Student: The target is a bacterial transcriptional repressor, possibly just one domain of it: MTIEEKLVTALREKGMKITPQRRFIFQALEQKVDCHPTAEDIYSTVCQTLPDMSLTTVYNTLRELVGMGLLRQVDLGEGMTRFDPNTTTHHHLLCAKCGRLEDIYRQFRNISLPPDEAKGFIITNHQVIFEGICPDCQN

The starting minibinder is: DRTHVFLFLRLEDDPRGRTVKILVILTRRDGRYHPRAETPDGSPATASVRWDRRRNEVRITARHQGRIARVIAPLTSNPFLRVRGRLRPAGASQ

Structure prediction before any mutation:
Amino acid sequence: MTIEEKLVTALREKGMKITPQRRFIFQALEQKVDCHPTAEDIYSTVCQTLPDMSLTTVYNTLRELVGMGLLRQVDLGEGMTRFDPNTTTHHHLLCAKCGRLEDIYRQFRNISLPPDEAKGFIITNHQVIFEGICPDCQN
Amino acid sequence: DRTHVFLFLRLEDDPRGRTVKILVILTRRDGRYHPRAETPDGSPATASVRWDRRRNEVRITARHQGRIARVIAPLTSNPFLRVRGRLRPAGASQ
Repeated sequence: MTIEEKLVTALREKGMKITPQRRFIFQALEQKVDCHPTAEDIYSTVCQTLPDMSLTTVYNTLRELVGMGLLRQVDLGEGMTRFDPNTTTHHHLLCAKCGRLEDIYRQFRNISLPPDEAKGFIITNHQVIFEGICPDCQN
Repeated sequence: DRTHVFLFLRLEDDPRGRTVKILVILTRRDGRYHPRAETPDGSPATASVRWDRRRNEVRITARHQGRIARVIAPLTSNPFLRVRGRLRPAGASQ
């Protein structure tokens, strides 16, 4: 089942409309599945086939998918939010020089924050990002 | 078709690096570029443009919530341009 088909099915199960604008966004997410695209990357892809696409529609659609658990949001700081249609638990490897982002699907067991380090927070999630230098940036 | 140029402006508006995003879309008609602006949240923004034909650059003034950004972007074969800049209060220079 493609990413587009999964997203359409999930929205229909919640009684939501599948507009042409949403379909093109889902197709762009499918095309860019290995790239961890930004909202701007999705917009650029869609407007080549649907030139009347608004930036607001792209952002709203991506935000809806994240809120429904159908899309993961990966925040790298400085407004560089990337999106990942693969919602299975996984971690990331980031090149500090070029920003290349890779998925890591190996589970790292026993990652927990000791209660005295939580500073009174209720801990709801964690994410592991390994920073390094990719082979292309090592020369 | 190169009748549209899309400038993704990424603008800093305080020392903490808070970022405002504005999309400026230039439509080429009658030998001139005509701008419009969009924001991710749909809040109002406006833009004006001057096209330096000799350098093939566009000079954009974008306005959002009483603040102004001025940016310069060279035009290329890629119609999707990413431009960084700074938002400043509109009346600060008076």

Tutor: The structures we discuss, and every verdict on whether a mutation strengthens, weakens or preserves binding, come from computation rather than measurement.

Student: What happens in the first step, L23F?

Tutor: The variant is a much poorer predicted binder. In the starting design, our current lead, Leu23 on the second strand rests against the target's Tyr43 and Leu55. With phenylalanine there, no reliable binding arrangement emerges. Both residues are hydrophobic, so the likely problem is fitting a larger, rigid ring into space that suits leucine.

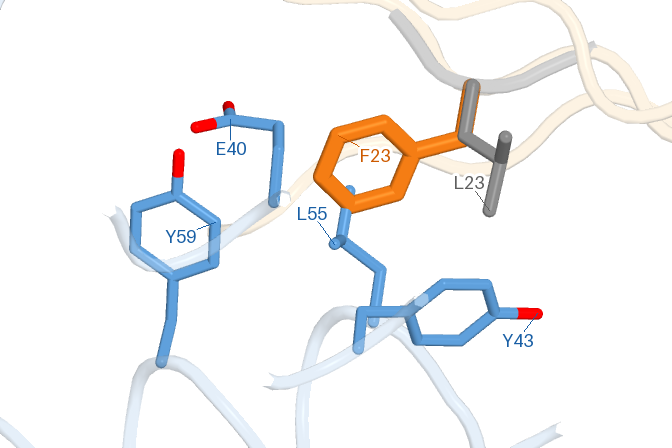
L23F laid onto the earlier design's pose near target Glu40, Tyr43, Leu55 and Tyr59, with the old side chain gray, the new one orange and target residues blue. The close-ups each come from a single predicted structure, whose polar contacts are dashed; the text follows the consensus of the predictions, so the two can differ.

Student: What about R10L?

Tutor: It gives a poorer predicted binder. Arg10, on the first strand, lies against the target's loop residue Glu78 and hydrogen bonds to its backbone. The variant's placement is uncertain, but a leucine side chain cannot make that bond, and it also removes a positive charge beside an acidic residue.

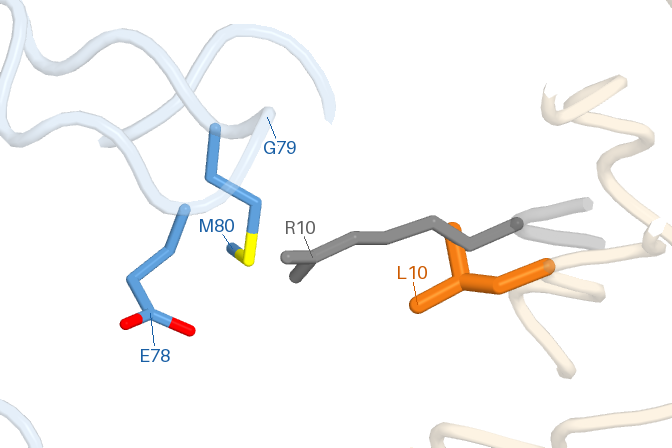
R10L beside target Glu78, Gly79 and Met80.

Student: How does E38P fare?

Tutor: This is a far poorer predicted binder, with no dependable docking. Glu38, on the third strand, touches the target's Ser54 and hydrogen bonds to the backbone of target Leu55. Proline has no side-chain group for that bond, and its ring may also distort the strand.

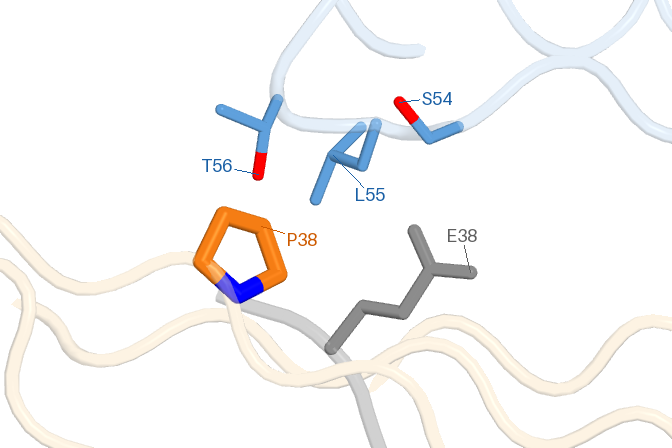
E38P overlaid on the earlier pose, with target Ser54, Leu55 and Thr56.

Student: And F8V?

Tutor: Valine makes it a much poorer predicted binder. The ring of Phe8, on the first strand, covers the target's helical residues Glu40 and Tyr43. The variant has no clear position on the target. Valine generally suits strands, but it is probably too short to cover this surface.

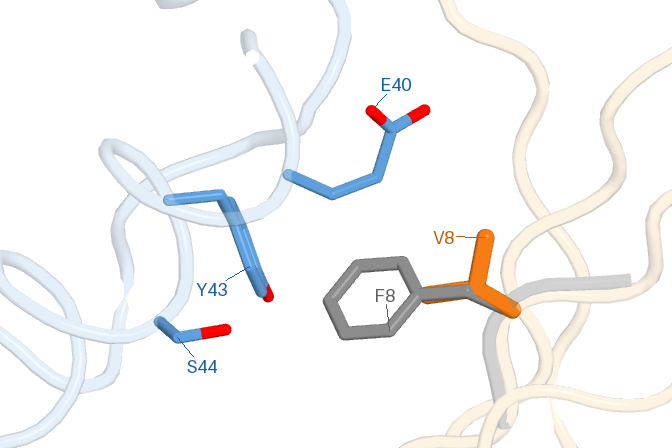
F8V placed on the earlier pose, near target Glu40, Tyr43 and Ser44.

Student: What does K21P do?

Tutor: The result is a poorer predicted binder. From the second strand, Lys21 forms a salt bridge with the target's Glu40 and hydrogen bonds to its Tyr59 and the backbone of its Gly79. Proline offers neither the charge nor the hydrogen bond donors, which may explain why the modelled complex becomes unreliable.

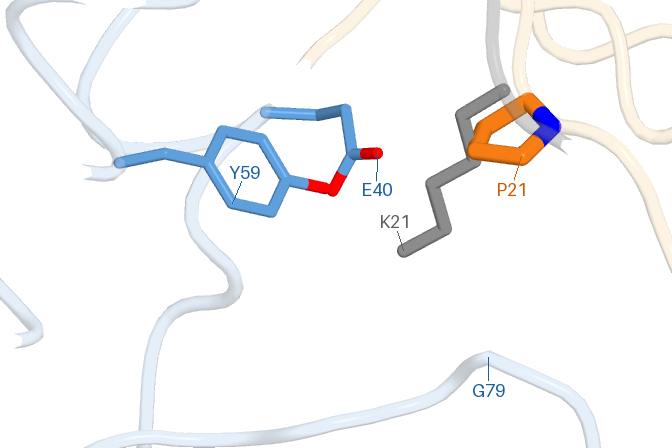
K21P with target Glu40, Tyr59 and Gly79.

Student: Where does R82N leave us?

Tutor: With a far poorer predicted binder. Arg82, on the seventh strand, makes a salt bridge with the target's Asp41. Asparagine is polar, but shorter and neutral, so it cannot keep that charge pairing. The variant finds no convincing fit, suggesting that polarity alone is insufficient here.

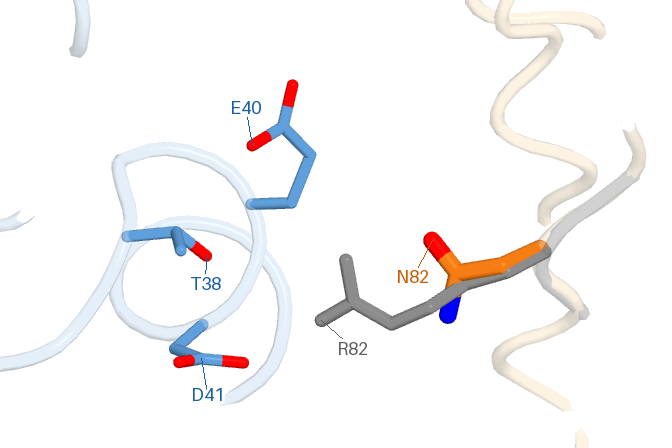
R82N superimposed on the earlier pose, near target Thr38, Glu40 and Asp41.

Student: How about F80N?

Tutor: That variant is a poorer predicted binder. Phe80, also on the seventh strand, lies along a target helix, against Ser44, Cys47 and Gln48. Even polar residues like these offer surface for a ring to cover. Asparagine presumably covers too little of it, and the variant's docking is unresolved.

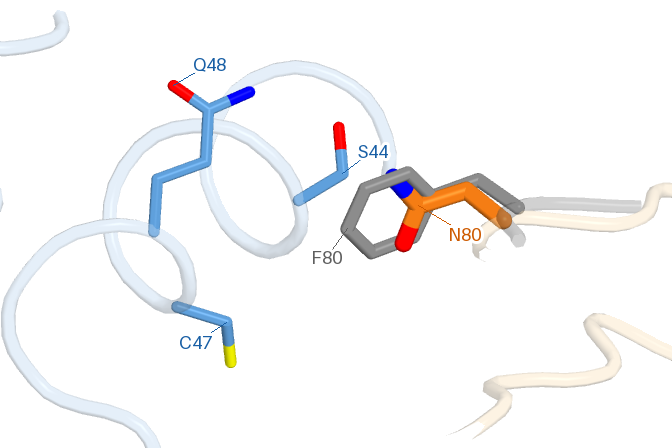
F80N next to target Ser44, Cys47 and Gln48.

Student: And F80D, at the same position?

Tutor: Aspartate yields a much poorer predicted binder, also without a trustworthy arrangement. It gives up the same ring and adds a negative charge that none of those three target residues can balance. The cost of shielding that charge from water could explain why it fares worse than the similarly sized asparagine.

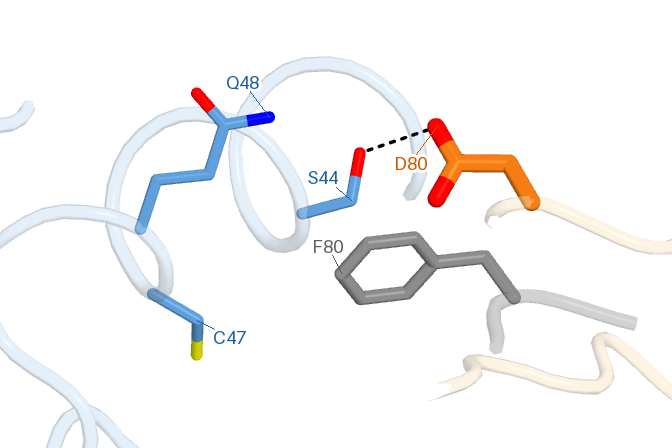
F80D facing target Ser44, Cys47 and Gln48.

Student: What about F80Q?

Tutor: It is a poorer predicted binder than the current lead, and its placement is unclear. Glutamine is neutral and reaches further than asparagine, yet does not stand in for phenylalanine. Together, these substitutions suggest that this stretch of target helix favors a broad nonpolar face over hydrogen bonding groups.

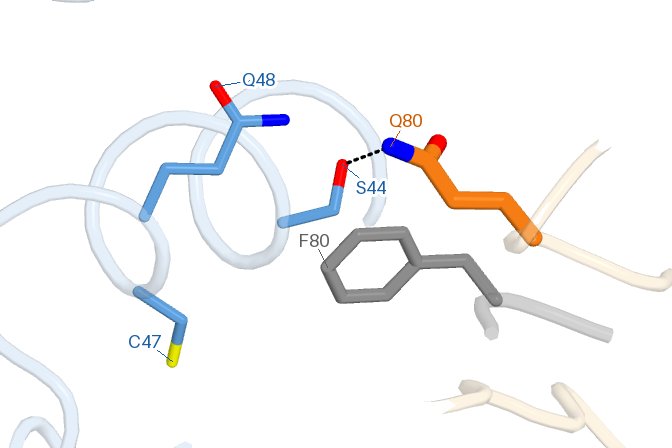
F80Q alongside target Ser44, Cys47 and Gln48.

Student: What comes of E38I?

Tutor: A far poorer predicted binder, with no settled position on the target. Isoleucine is comfortable in strands, so backbone distortion by proline is unlikely to be the whole story at this site. Both replacements lack the carboxylate with which Glu38 can accept a hydrogen bond from the target's Leu55 backbone.

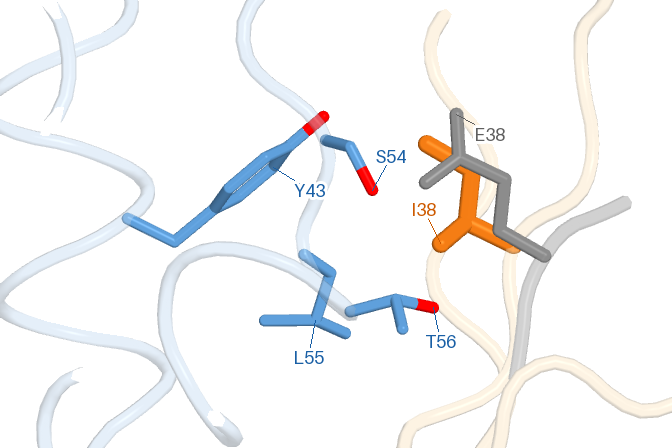
E38I near target Tyr43, Ser54, Leu55 and Thr56.

Student: How does E38Y compare with the current lead?

Tutor: It is a much poorer predicted binder, and no credible complex emerges. Tyrosine can hydrogen bond, but its hydroxyl sits at the end of a bulky ring. It probably cannot reproduce glutamate's geometry against the target's Ser54 and Leu55.

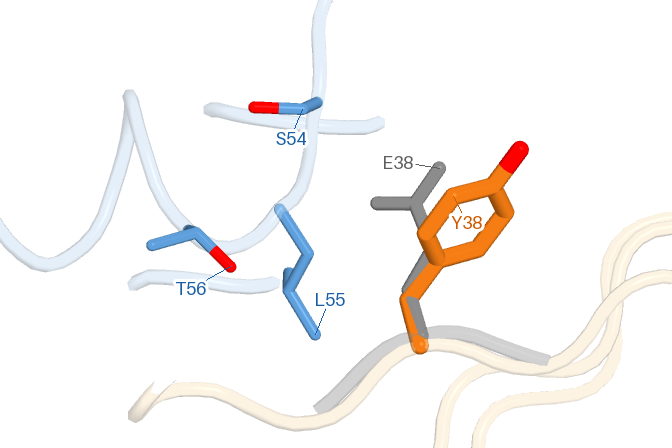
E38Y laid over the earlier pose, with target Ser54, Leu55 and Thr56.

Student: What is the outcome for R82Y?

Tutor: Tyrosine here makes a far poorer predicted binder, whose docking is uncertain. It has more reach than asparagine, but is just as unable to form the salt bridge with the target's Asp41. Loss of the positive charge is the simplest explanation covering both.

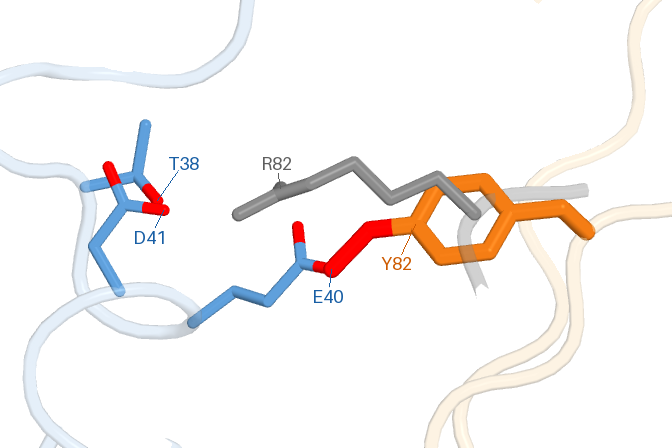
R82Y near target Thr38, Glu40 and Asp41.

Student: And K21E?

Tutor: The mutation produces a much poorer predicted binder, lacking a well-defined binding mode. Where Lys21 pairs with the target's Glu40, glutamate would bring like charges together, and it cannot donate a hydrogen bond to the target's Gly79 backbone. Repulsion may be why this reversal costs more than proline does.

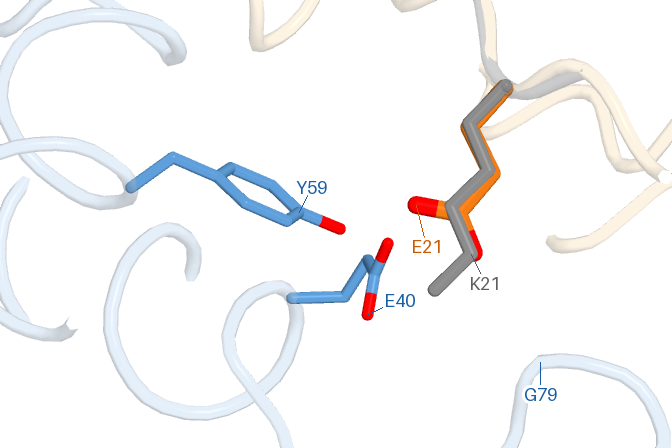
K21E set on the earlier pose, with target Glu40, Tyr59 and Gly79.

Student: What does F6Y give?

Tutor: A poorer predicted binder. Phe6, on the first strand, nestles against the target's Tyr43 and Cys47. Tyrosine keeps the ring and adds only a hydroxyl, yet the complex can no longer be modelled with confidence. That hydroxyl may lack room or a hydrogen bonding partner.

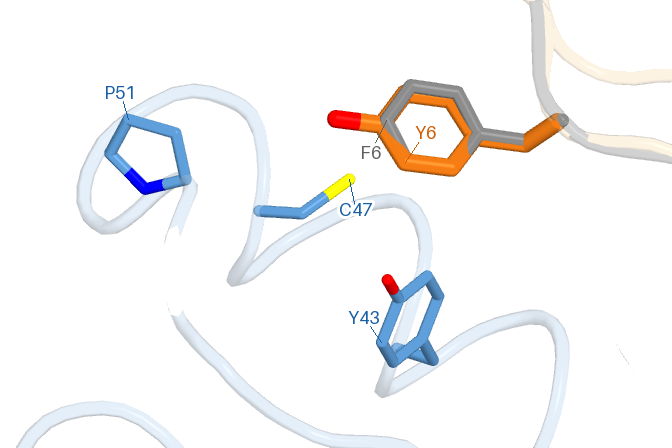
F6Y overlaid on the earlier pose, near target Tyr43, Cys47 and Pro51.

Student: And the same exchange nearby, F8Y?

Tutor: This one is a far poorer predicted binder, with no firm placement. An aromatic ring alone appears insufficient against the target's Glu40 and Tyr43. Since the smaller valine and the longer, more polar tyrosine both lose heavily, I infer a close match to phenylalanine's size and character.

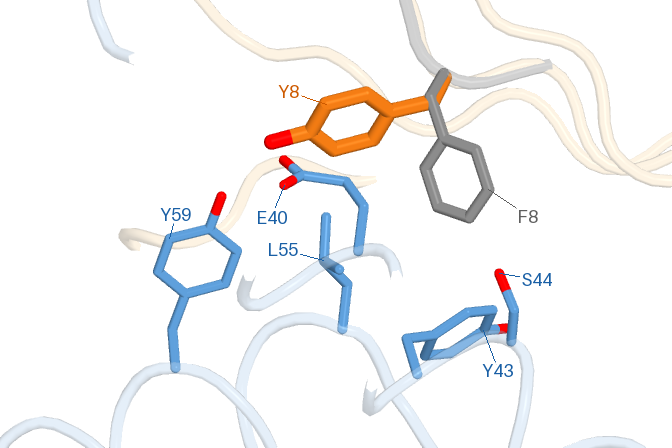
F8Y superimposed on the earlier pose, among target Glu40, Tyr43, Ser44, Leu55 and Tyr59.

Student: What happens with T19I?

Tutor: It is a much better predicted binder and becomes the current lead. Thr19, on the second strand, only grazes the target's Glu78, whereas Ile19 sits against it. Isoleucine keeps the branched shape that suits a strand while replacing the hydroxyl with a larger nonpolar group. That plausibly fits the carbon portion of Glu78, so even a charged residue can offer useful packing surface.

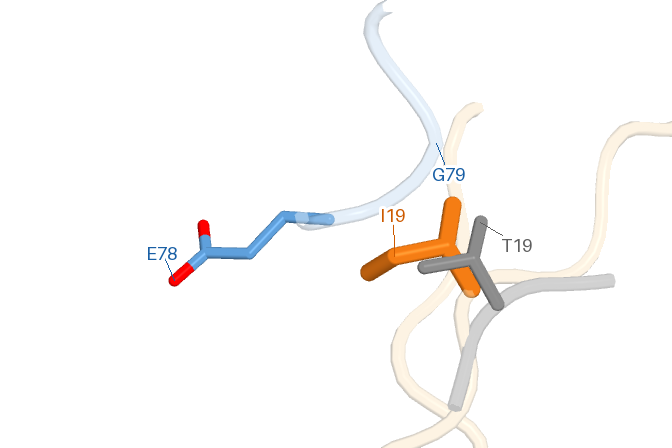
T19I beside target Glu78 and Gly79.

Student: With Ile19 in place, what does I68T do?

Tutor: It is about as good a predicted binder as the current lead, and is not carried forward. Position 68, on the binder's sixth strand, has no persistent contact with the target as either isoleucine or threonine, which is consistent with the unchanged outcome.

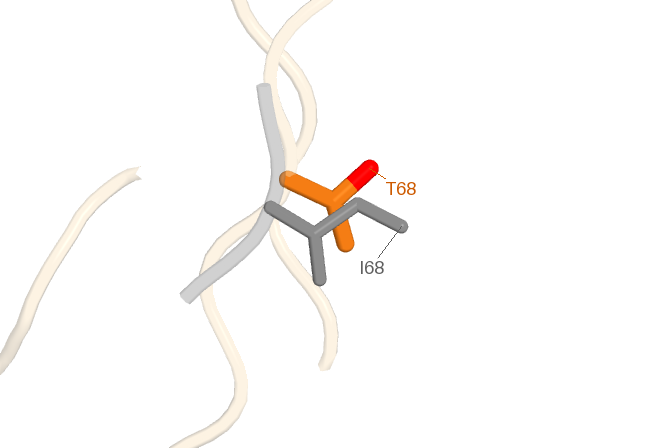
I68T, with no target residue close enough to be drawn.

Student: What about E38Y, now on the Ile19 design?

Tutor: It is a far poorer predicted binder than the current lead, again without reliable docking. The added packing at the target's Glu78 does not appear to compensate for replacing the glutamate that meets target Ser54 and the Leu55 backbone. Glu38 stays.

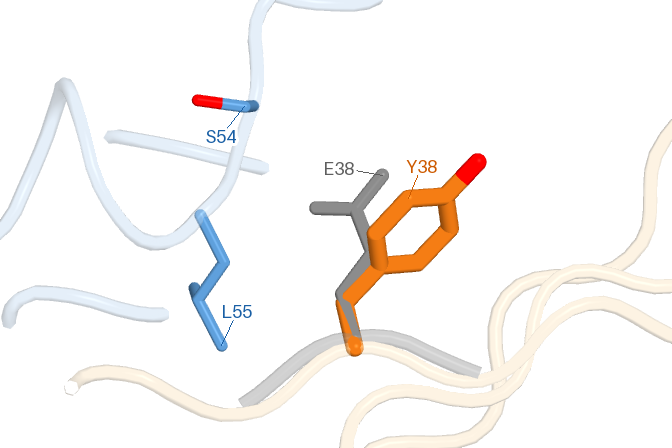
E38Y placed on the earlier pose, next to target Ser54 and Leu55.

Student: How does T3V fare?

Tutor: Valine makes a better predicted binder, so this becomes the current lead, retaining Ile19. Neither Thr3 nor Val3, on the first strand, keeps contact with the target, but the interface changes nearby. The binder's Arg2 gains a hydrogen bond to the backbone of target Pro51 and a salt bridge with Asp52, and the binder's His4 gains a hydrogen bond to target Tyr43.

In exchange, the binder's Phe6 loses contact with Cys47, its Phe8 loses contact with Tyr43, and its Arg10 loses the hydrogen bond to the Glu78 backbone. Valine may settle the strand in a slightly different position, though the contacts do not establish the cause.

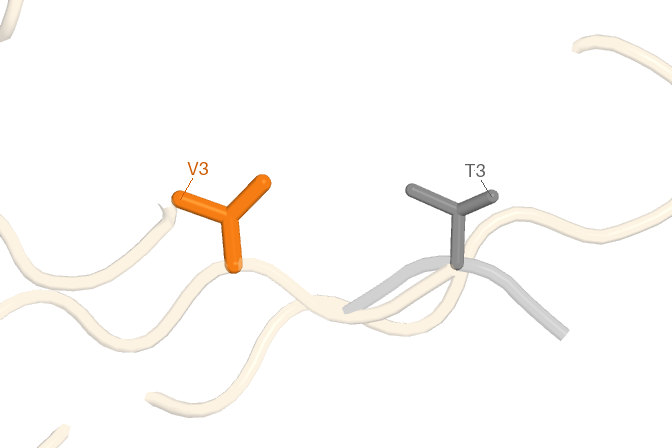
T3V with the old binder laid onto the new pose, and no target residue near enough to be drawn.

Student: Which design is best overall?

Tutor: The one carrying T19I and T3V. It is a far better predicted binder than the start, and its interface is modelled with confidence.

Its sequence is: DRVHVFLFLRLEDDPRGRIVKILVILTRRDGRYHPRAETPDGSPATASVRWDRRRNEVRITARHQGRIARVIAPLTSNPFLRVRGRLRPAGASQ

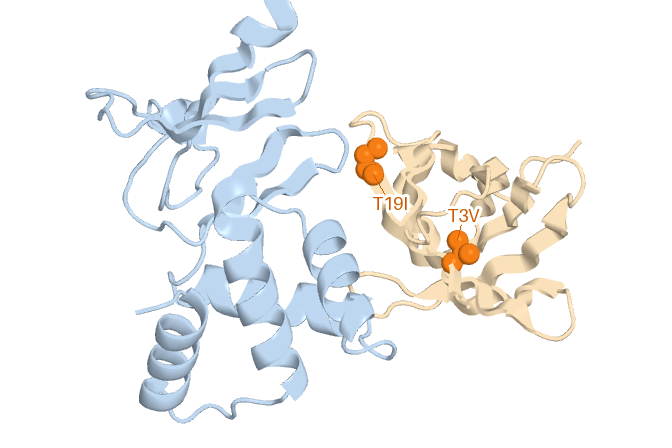
The whole final complex, with the target pale blue, the binder pale orange and the side chains that differ from the start as orange spheres.

Student: So what does this target want from a binder?

Tutor: The predictions favor closely fitted nonpolar side chains along the target's helices. The binder's Phe6 meets Glu40 and Tyr43, Phe8 meets Glu40, Leu23 meets Tyr43 and Leu55, and Phe80 covers Ser44, Cys47 and Gln48. At the target's Glu78 and Gly79 loop, isoleucine is preferred to threonine at binder position 19.

They also favor positive charges facing the target's acidic residues: Lys21 for Glu40, Arg82 for Asp41, and Arg10, which forms a salt bridge with Glu78 in the final model. Binder position 38 favors glutamate, bonded to the target's Leu55 backbone. Valine at binder position 3 seems to help indirectly.

The binder's Arg2, His4, Thr39, Pro40 and Arg84 also make modelled contacts, but no step changes them, so their preferences are untested.

The predictions argue against removing or reversing the tested charges, putting proline at 21 or 38, enlarging Leu23, shrinking Phe8, adding a hydroxyl to Phe6 or Phe8, and replacing Phe80 with a polar residue, especially an acidic one.